An aspartate sits between a phenylalanine and a leucine on a strand of the target, a DUF2442 domain-containing protein from a Flavobacteriales bacterium. That strand, with nearby helices and loops, forms the site facing an antibody Fv.

Target sequence: MNTVVKVIPQEANRLILTFADGFQAEVDLKPLLTKGIAQQVAPPDLFAQVTTEPGGGIAWPNGFDLCPEFLRELAEKRQAAA

Starting design: VH: QVQLQESGPGLVKPSETLSLTCTVSGFFNIYSRKHWVRQAPGKGLEWLGVIYGEESTYYNTPFTSRLTISVDTSKNQFSLKLSSVTAADTAVYYCARNGGENILHWGQGTLVTVSS VL: EIVLTQSPDFQSVTPKEKVTITCRASQSIESLLHWYQQKPDQSPKLLIKHASTLLSGIPSRFSGSGSGTDFTLTINSLEAEDAATYYCQQSKDLRLTFGQGTKLEIK

Predicted starting complex, target first:
């Protein structure tokens, strides 16, 4: 049930995630986008190109990816540093 | 370009702890799945476990009592400790990382021999 | 645990011929099956993801098919460099499993 089935990019580097079990949450990725290829996805044009993957995670065209288990943990905690 | 390299002792005595480190060159993606896989001489691939984030781990069932996988983000490394080793733990050990949903990046492997 | 059983364990084959390797899963894994090639003294290399998607740079003589529990890797017109061990691997479960391997040798 930790598979992401839908991802909707929002402003300010937020995402709405829907998981296979129906759980839905908005997460703030901005604190995670500070280095390397993660930083490269912060601009709105590339950020909006996020897609789900068959294995349940999400990825951007530049190769930055987040696994579904991490995304579920993040969604349940609502990114404590936000 | 992501490259992975295993390091650690090639010889470990029985009953001791096998300790290996994988150093990642390029972007160290703490949020992707990072794996250890081994291959005994002449045998197939055996998945040992995975880590994502700083401490979220899943281990192959036979190893749950002996295996620890950890990360050190300041050094771009993740590590394997396998306790109470026997000759059956002699194998080539690979570190590997997902690119998206698949294991795409493999280290070159390091042989660890468990012998008196 | 999802067990993957490959067939055959070993096959000696003639160049230019078609080779078929099968992988059977103990339960449905949808299309979340992937094929790796491992040449002697080398790390595994991903050939095919999601049952049938060929990775960039992999020769078109390789193809994959199947879904559910029964999967096939095909090498159409075998070349000498294809002598290797082939593994299927499932990612339906976070606890990954590999098939036992199929070793191909050239006659």

All structures and binding outcomes here are predictions, with no measured affinities behind them. Numbering runs sequentially along each chain, not by an antibody scheme. Binder residues carry VH or VL, and unprefixed residues are the target's.

What happens when VH Y31P puts a proline into CDR-H1? The variant ranks lower than the start. The tyrosine lies against L32, F64, L66 and F70 and shares a backbone hydrogen bond with C67. Proline lacks both the aromatic ring and the backbone NH, either of which may matter, though the variant cannot be placed reliably.

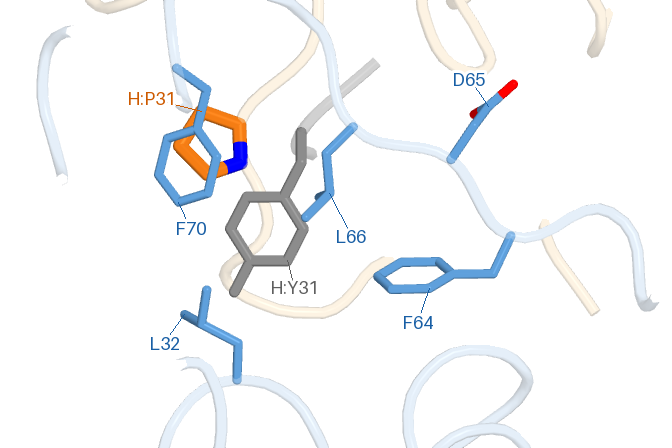
VH Y31P is shown near L32, F64, L66 and F70, with the old side chain gray, the new one orange and target residues blue. Dashes in these pictures mark polar contacts in a single prediction; the description keeps to bonds found in a majority of the models.

How does VH N29G, in the same loop, fare? It also ranks lower. The asparagine touches F64 and hydrogen-bonds to both the side chain and backbone of D65, the strand's aspartate. The variant's pose is uncertain, but glycine has no side chain to do this work.

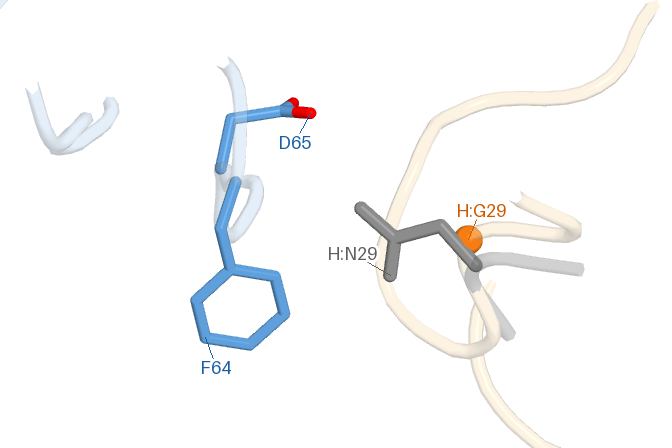
VH N29G is laid onto the earlier pose beside F64 and D65.

And if the substitution is VH N29L? This comes out far behind in the prediction, without a dependable pose. Leucine is about asparagine's size but lacks its amide, so it plausibly crowds D65 while offering no hydrogen bond.

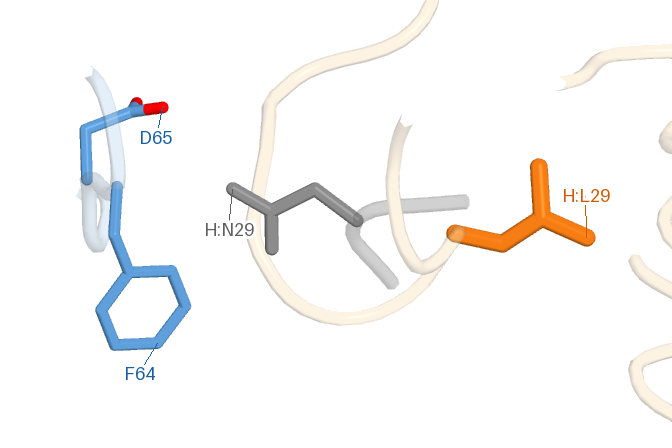
VH N29L is overlaid on the earlier pose with F64 and D65.

What does a positive charge do there, as VH N29R? The design ranks far lower, and its placement is unclear. Arginine can pair with aspartate, but is probably too long to reproduce asparagine's close fit to D65.

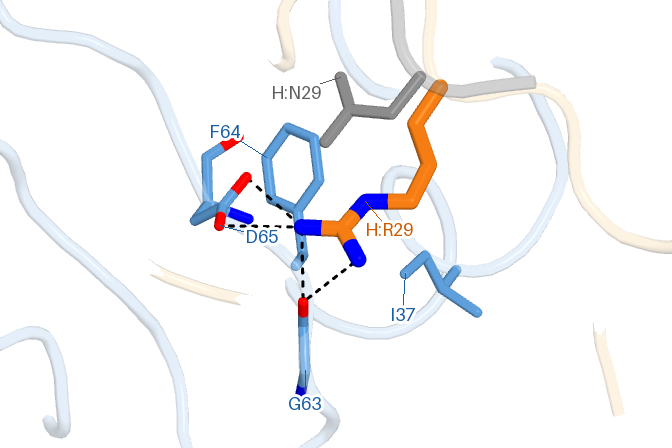
VH N29R appears with I37, G63, F64 and D65.

Where do VH Y31W, VH S32F and VH E101H together leave the design? It falls far behind in the prediction. Originally, VH Y31 occupies the hydrophobic patch, VH S32 grazes D65, and VH E101 in CDR-H3 meets G55. Bulkier rings may not fit, but no trustworthy pose emerges and no single substitution can be blamed.

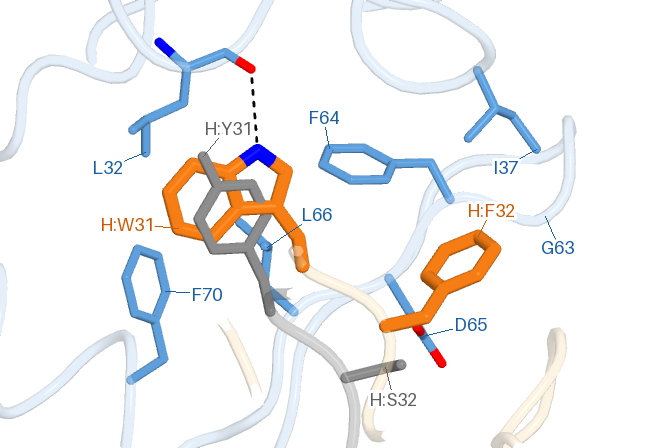
VH Y31W and VH S32F are drawn near L32, F64, D65 and F70.

What if VH N29G is joined by VH E54R and VL S31K? The trial ranks lower, as VH N29G does alone, and its geometry is unresolved. The added positions, in CDR-H2 and CDR-L1, start with no steady target contact, and their new positive charges apparently do not make up for the missing asparagine.

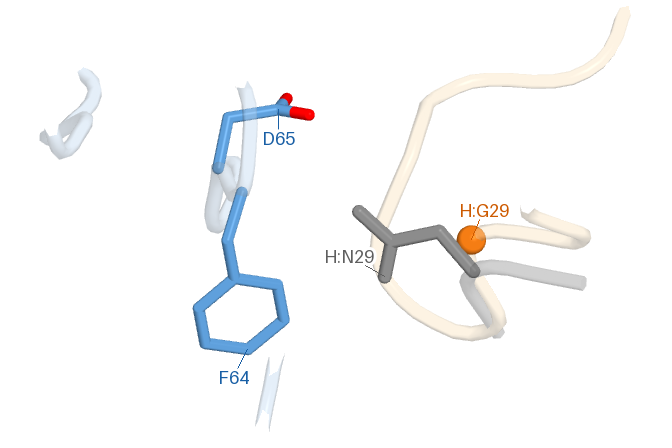
VH N29G from this combination is laid onto the earlier pose by F64 and D65.

How do VH Y31R, VH R33S and VL H50F do as a set? They rank far lower, with no reliable pose. A charge replaces the ring at the hydrophobic patch, serine cannot keep VH R33's salt bridge to E69, and the CDR-L2 residue against P54 changes. Any of these could contribute.

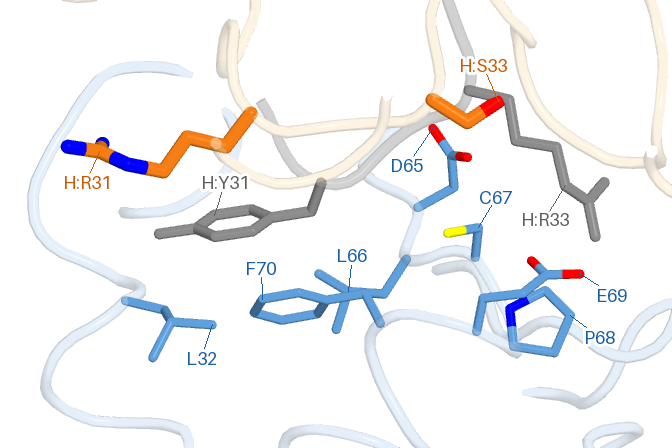
VH Y31R and VH R33S are overlaid on the earlier pose near L32, C67, E69 and F70.

What comes of VH S32Q in CDR-H1? It ranks far higher and becomes the running best. Where serine only brushes D65, glutamine forms a hydrogen bond to it. The longer reach probably explains the gain, which comes even though VH R33 loses contact with P68.

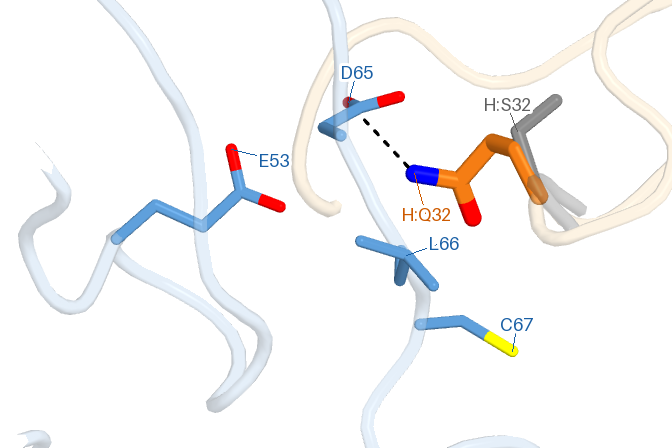
VH S32Q is shown with E53, D65, L66 and C67.

With that glutamine carried forward, what does VH G53V do in CDR-H2? The variant comes out far behind in the prediction. Glycine scarcely reaches F70, whereas valine rests against it, so the contacts do not explain the drop. The loop may need glycine's small size or backbone freedom.

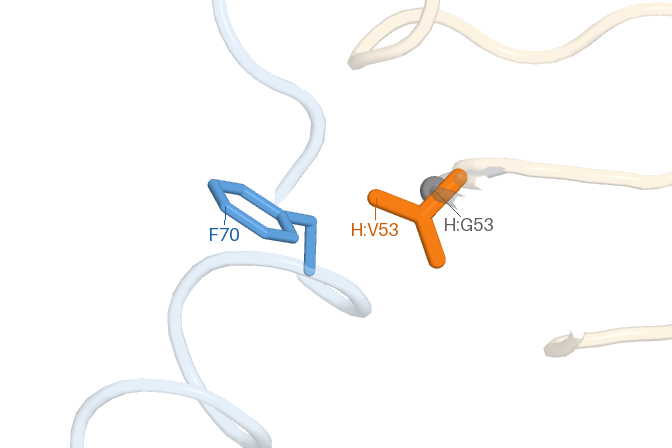
VH G53V is drawn beside F70.

How does the running best respond to VH E101N? It ranks higher, and the substitution is kept. Glutamate touches P54 and G55 and hydrogen-bonds to the G55 backbone, while asparagine lies against G55 and G56. Elsewhere, VH R33 regains P68 and VL L32 meets G55. Shedding a negative charge near E53 may outweigh the lost bond.

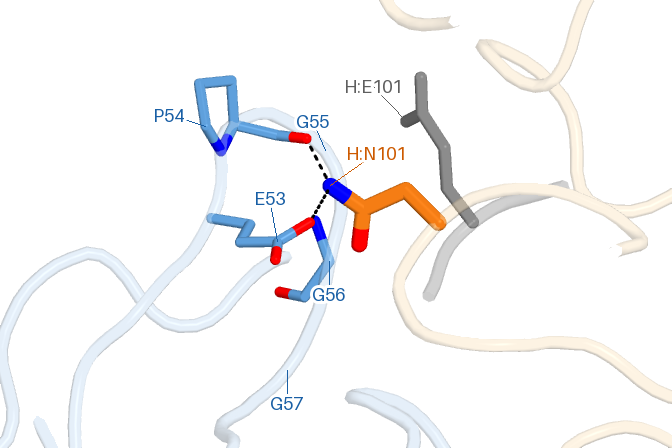
VH E101N appears with E53, P54, G55 and G56.

What follows from combining VH Y31F, VH Y58H and VH N101L? The trio comes out ahead in the prediction and becomes the running best. VH F31 keeps the hydrophobic contacts and the backbone bond with C67, giving up a hydrogen bond that tyrosine makes to the L32 backbone in the preceding design. VH L101 settles against P54, and its backbone bonds to E53. VH position 58 has no steady contact before or after.

Around them, VH F27 picks up G36, VH N102 meets G55 and VL K92 reaches M1, while VH G100 loses a backbone bond to D65. Nonpolar side chains may suit both the patch and the proline, but the trial cannot apportion credit.

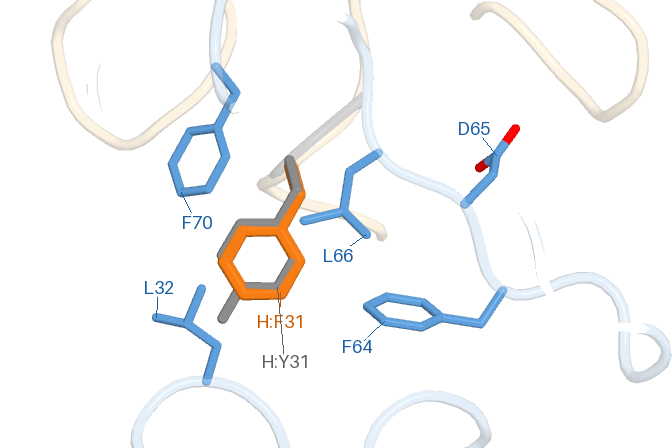
VH Y31F is shown among L32, F64, L66 and F70.

Where do VH S56T, VL K92S and VL L94R land? They rank far lower than the running best. In CDR-H2, threonine keeps serine's hydrogen bond to E73 and adds packing. In CDR-L3, VL S92 loses M1, while VL R94 touches E69 as leucine does, without a salt bridge. VL D93 also comes close to E69, and VH N102 leaves G55. Repulsion between the acids and the lost contacts are possible causes.

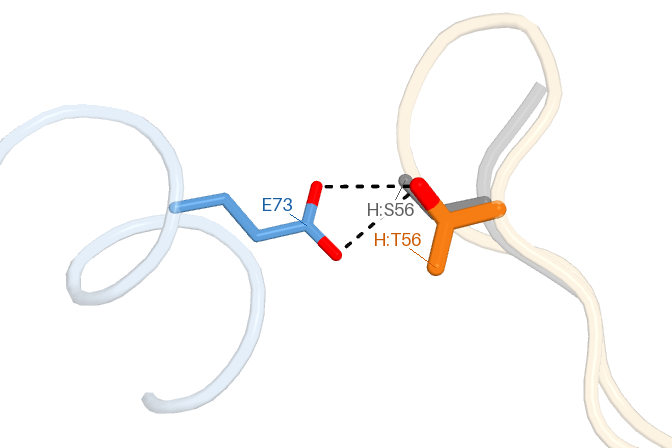
VH S56T is drawn next to E73.

What is the effect of VH F31M alone? It ranks lower. Methionine touches the same hydrophobic residues and keeps the backbone bond with C67, although VL K92 loses M1. The local contacts do not explain the difference; a flat, rigid ring may fill the patch better than a flexible chain.

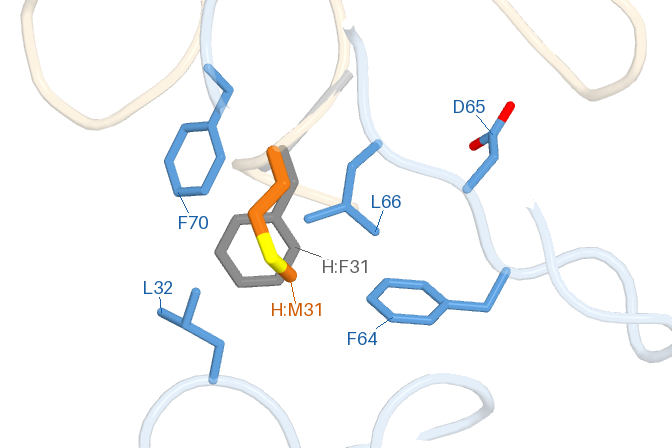
VH F31M appears among L32, F64, L66 and F70.

How about VH N29R, VH Y52M and VL L94H together? This trial comes out far behind in the prediction and has no settled pose. It replaces the asparagine bonded to D65, the leucine against E69, and a CDR-H2 tyrosine that covers C67, E69 and F70 and hydrogen-bonds to E73. VH N29R is costly alone in the starting design and may suffice here.

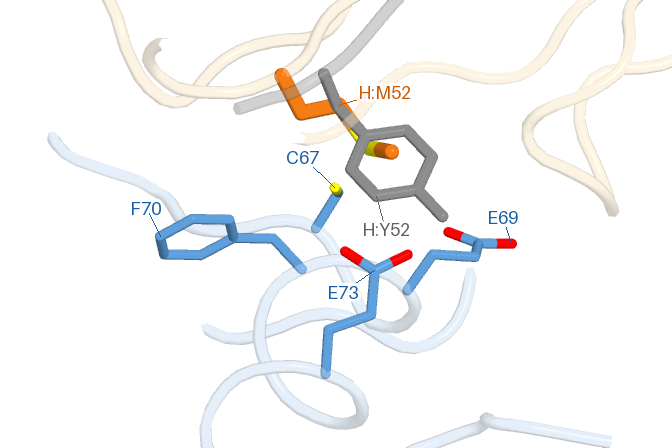
VH Y52M is shown with C67, E69, F70 and E73.

What do VH F27R, VH F31S and VH G99I bring? The design ranks far lower and cannot be positioned with confidence. In the running best, VH F27 covers G36, I37, A38 and F64, VH F31 fills the adjoining patch, and VH G99 skims D65. Losing both rings probably strips away much of the nonpolar contact, and isoleucine may crowd the aspartate.

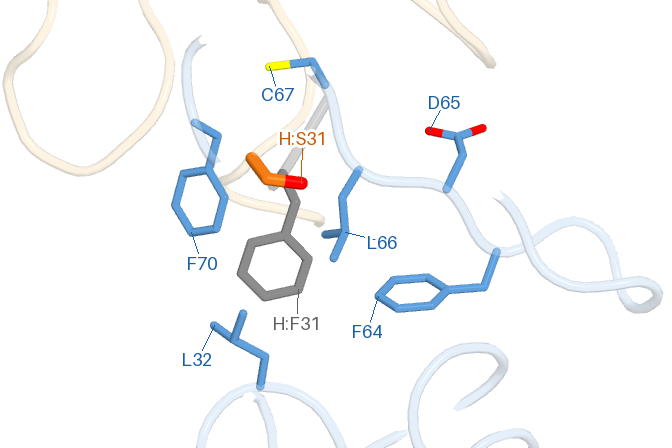
VH F31S is drawn near L32, F64, L66 and F70.

And when VH F31S comes with VH Y52N and VH S56D? The variant ends up far behind in the prediction, its pose uncertain. Small polar residues replace both rings that touch F70, and an acid replaces the serine bonded to E73. Lost packing and charge repulsion are both plausible, but cannot be separated.

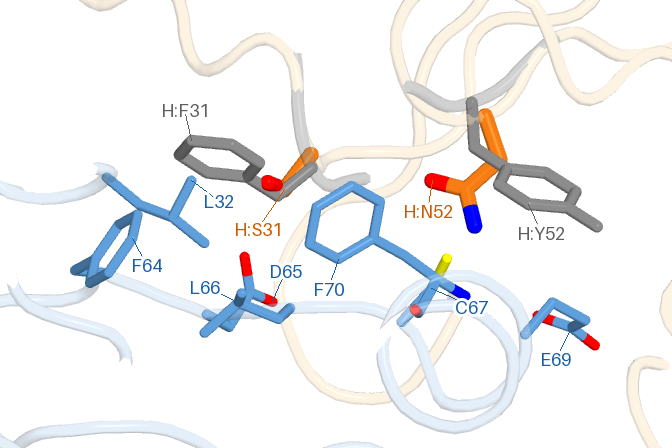
VH F31S and VH Y52N are laid onto the earlier pose near L32, F64, E69 and F70.

The best design overall carries VH Y31F, VH S32Q, VH Y58H and VH E101L, and ranks far higher than the start, with a confidently modelled interface.

Final design: VH: QVQLQESGPGLVKPSETLSLTCTVSGFFNIFQRKHWVRQAPGKGLEWLGVIYGEESTHYNTPFTSRLTISVDTSKNQFSLKLSSVTAADTAVYYCARNGGLNILHWGQGTLVTVSS VL: EIVLTQSPDFQSVTPKEKVTITCRASQSIESLLHWYQQKPDQSPKLLIKHASTLLSGIPSRFSGSGSGTDFTLTINSLEAEDAATYYCQQSKDLRLTFGQGTKLEIK

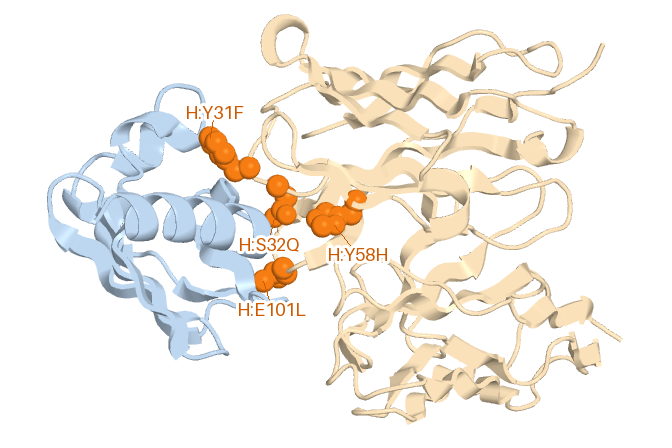
The whole final complex shows the target in pale blue, the binder in pale orange and the side chains that differ from the start as orange spheres.

So what does this target want from a binder? The predictions favor an interface built around CDR-H1, with a phenylalanine or tyrosine at VH 31 against L32, F64, L66 and F70, and the amides of VH N29 and VH Q32 bonded to D65. They also favor glycine at VH 53 and an uncharged asparagine or leucine at VH 101, beside P54 and G55.

The best model keeps VH F27 against I37 and F64, VH R33 paired with E69, and the hydroxyls of VH Y52 and VH S56 at E73, though these positions are varied only in combinations. The predictions disfavor giving up the ring at VH 31, replacing the amide at VH 29 and adding bulk at VH 53. More tentatively, they argue against bringing acidic side chains close to E69 or E73.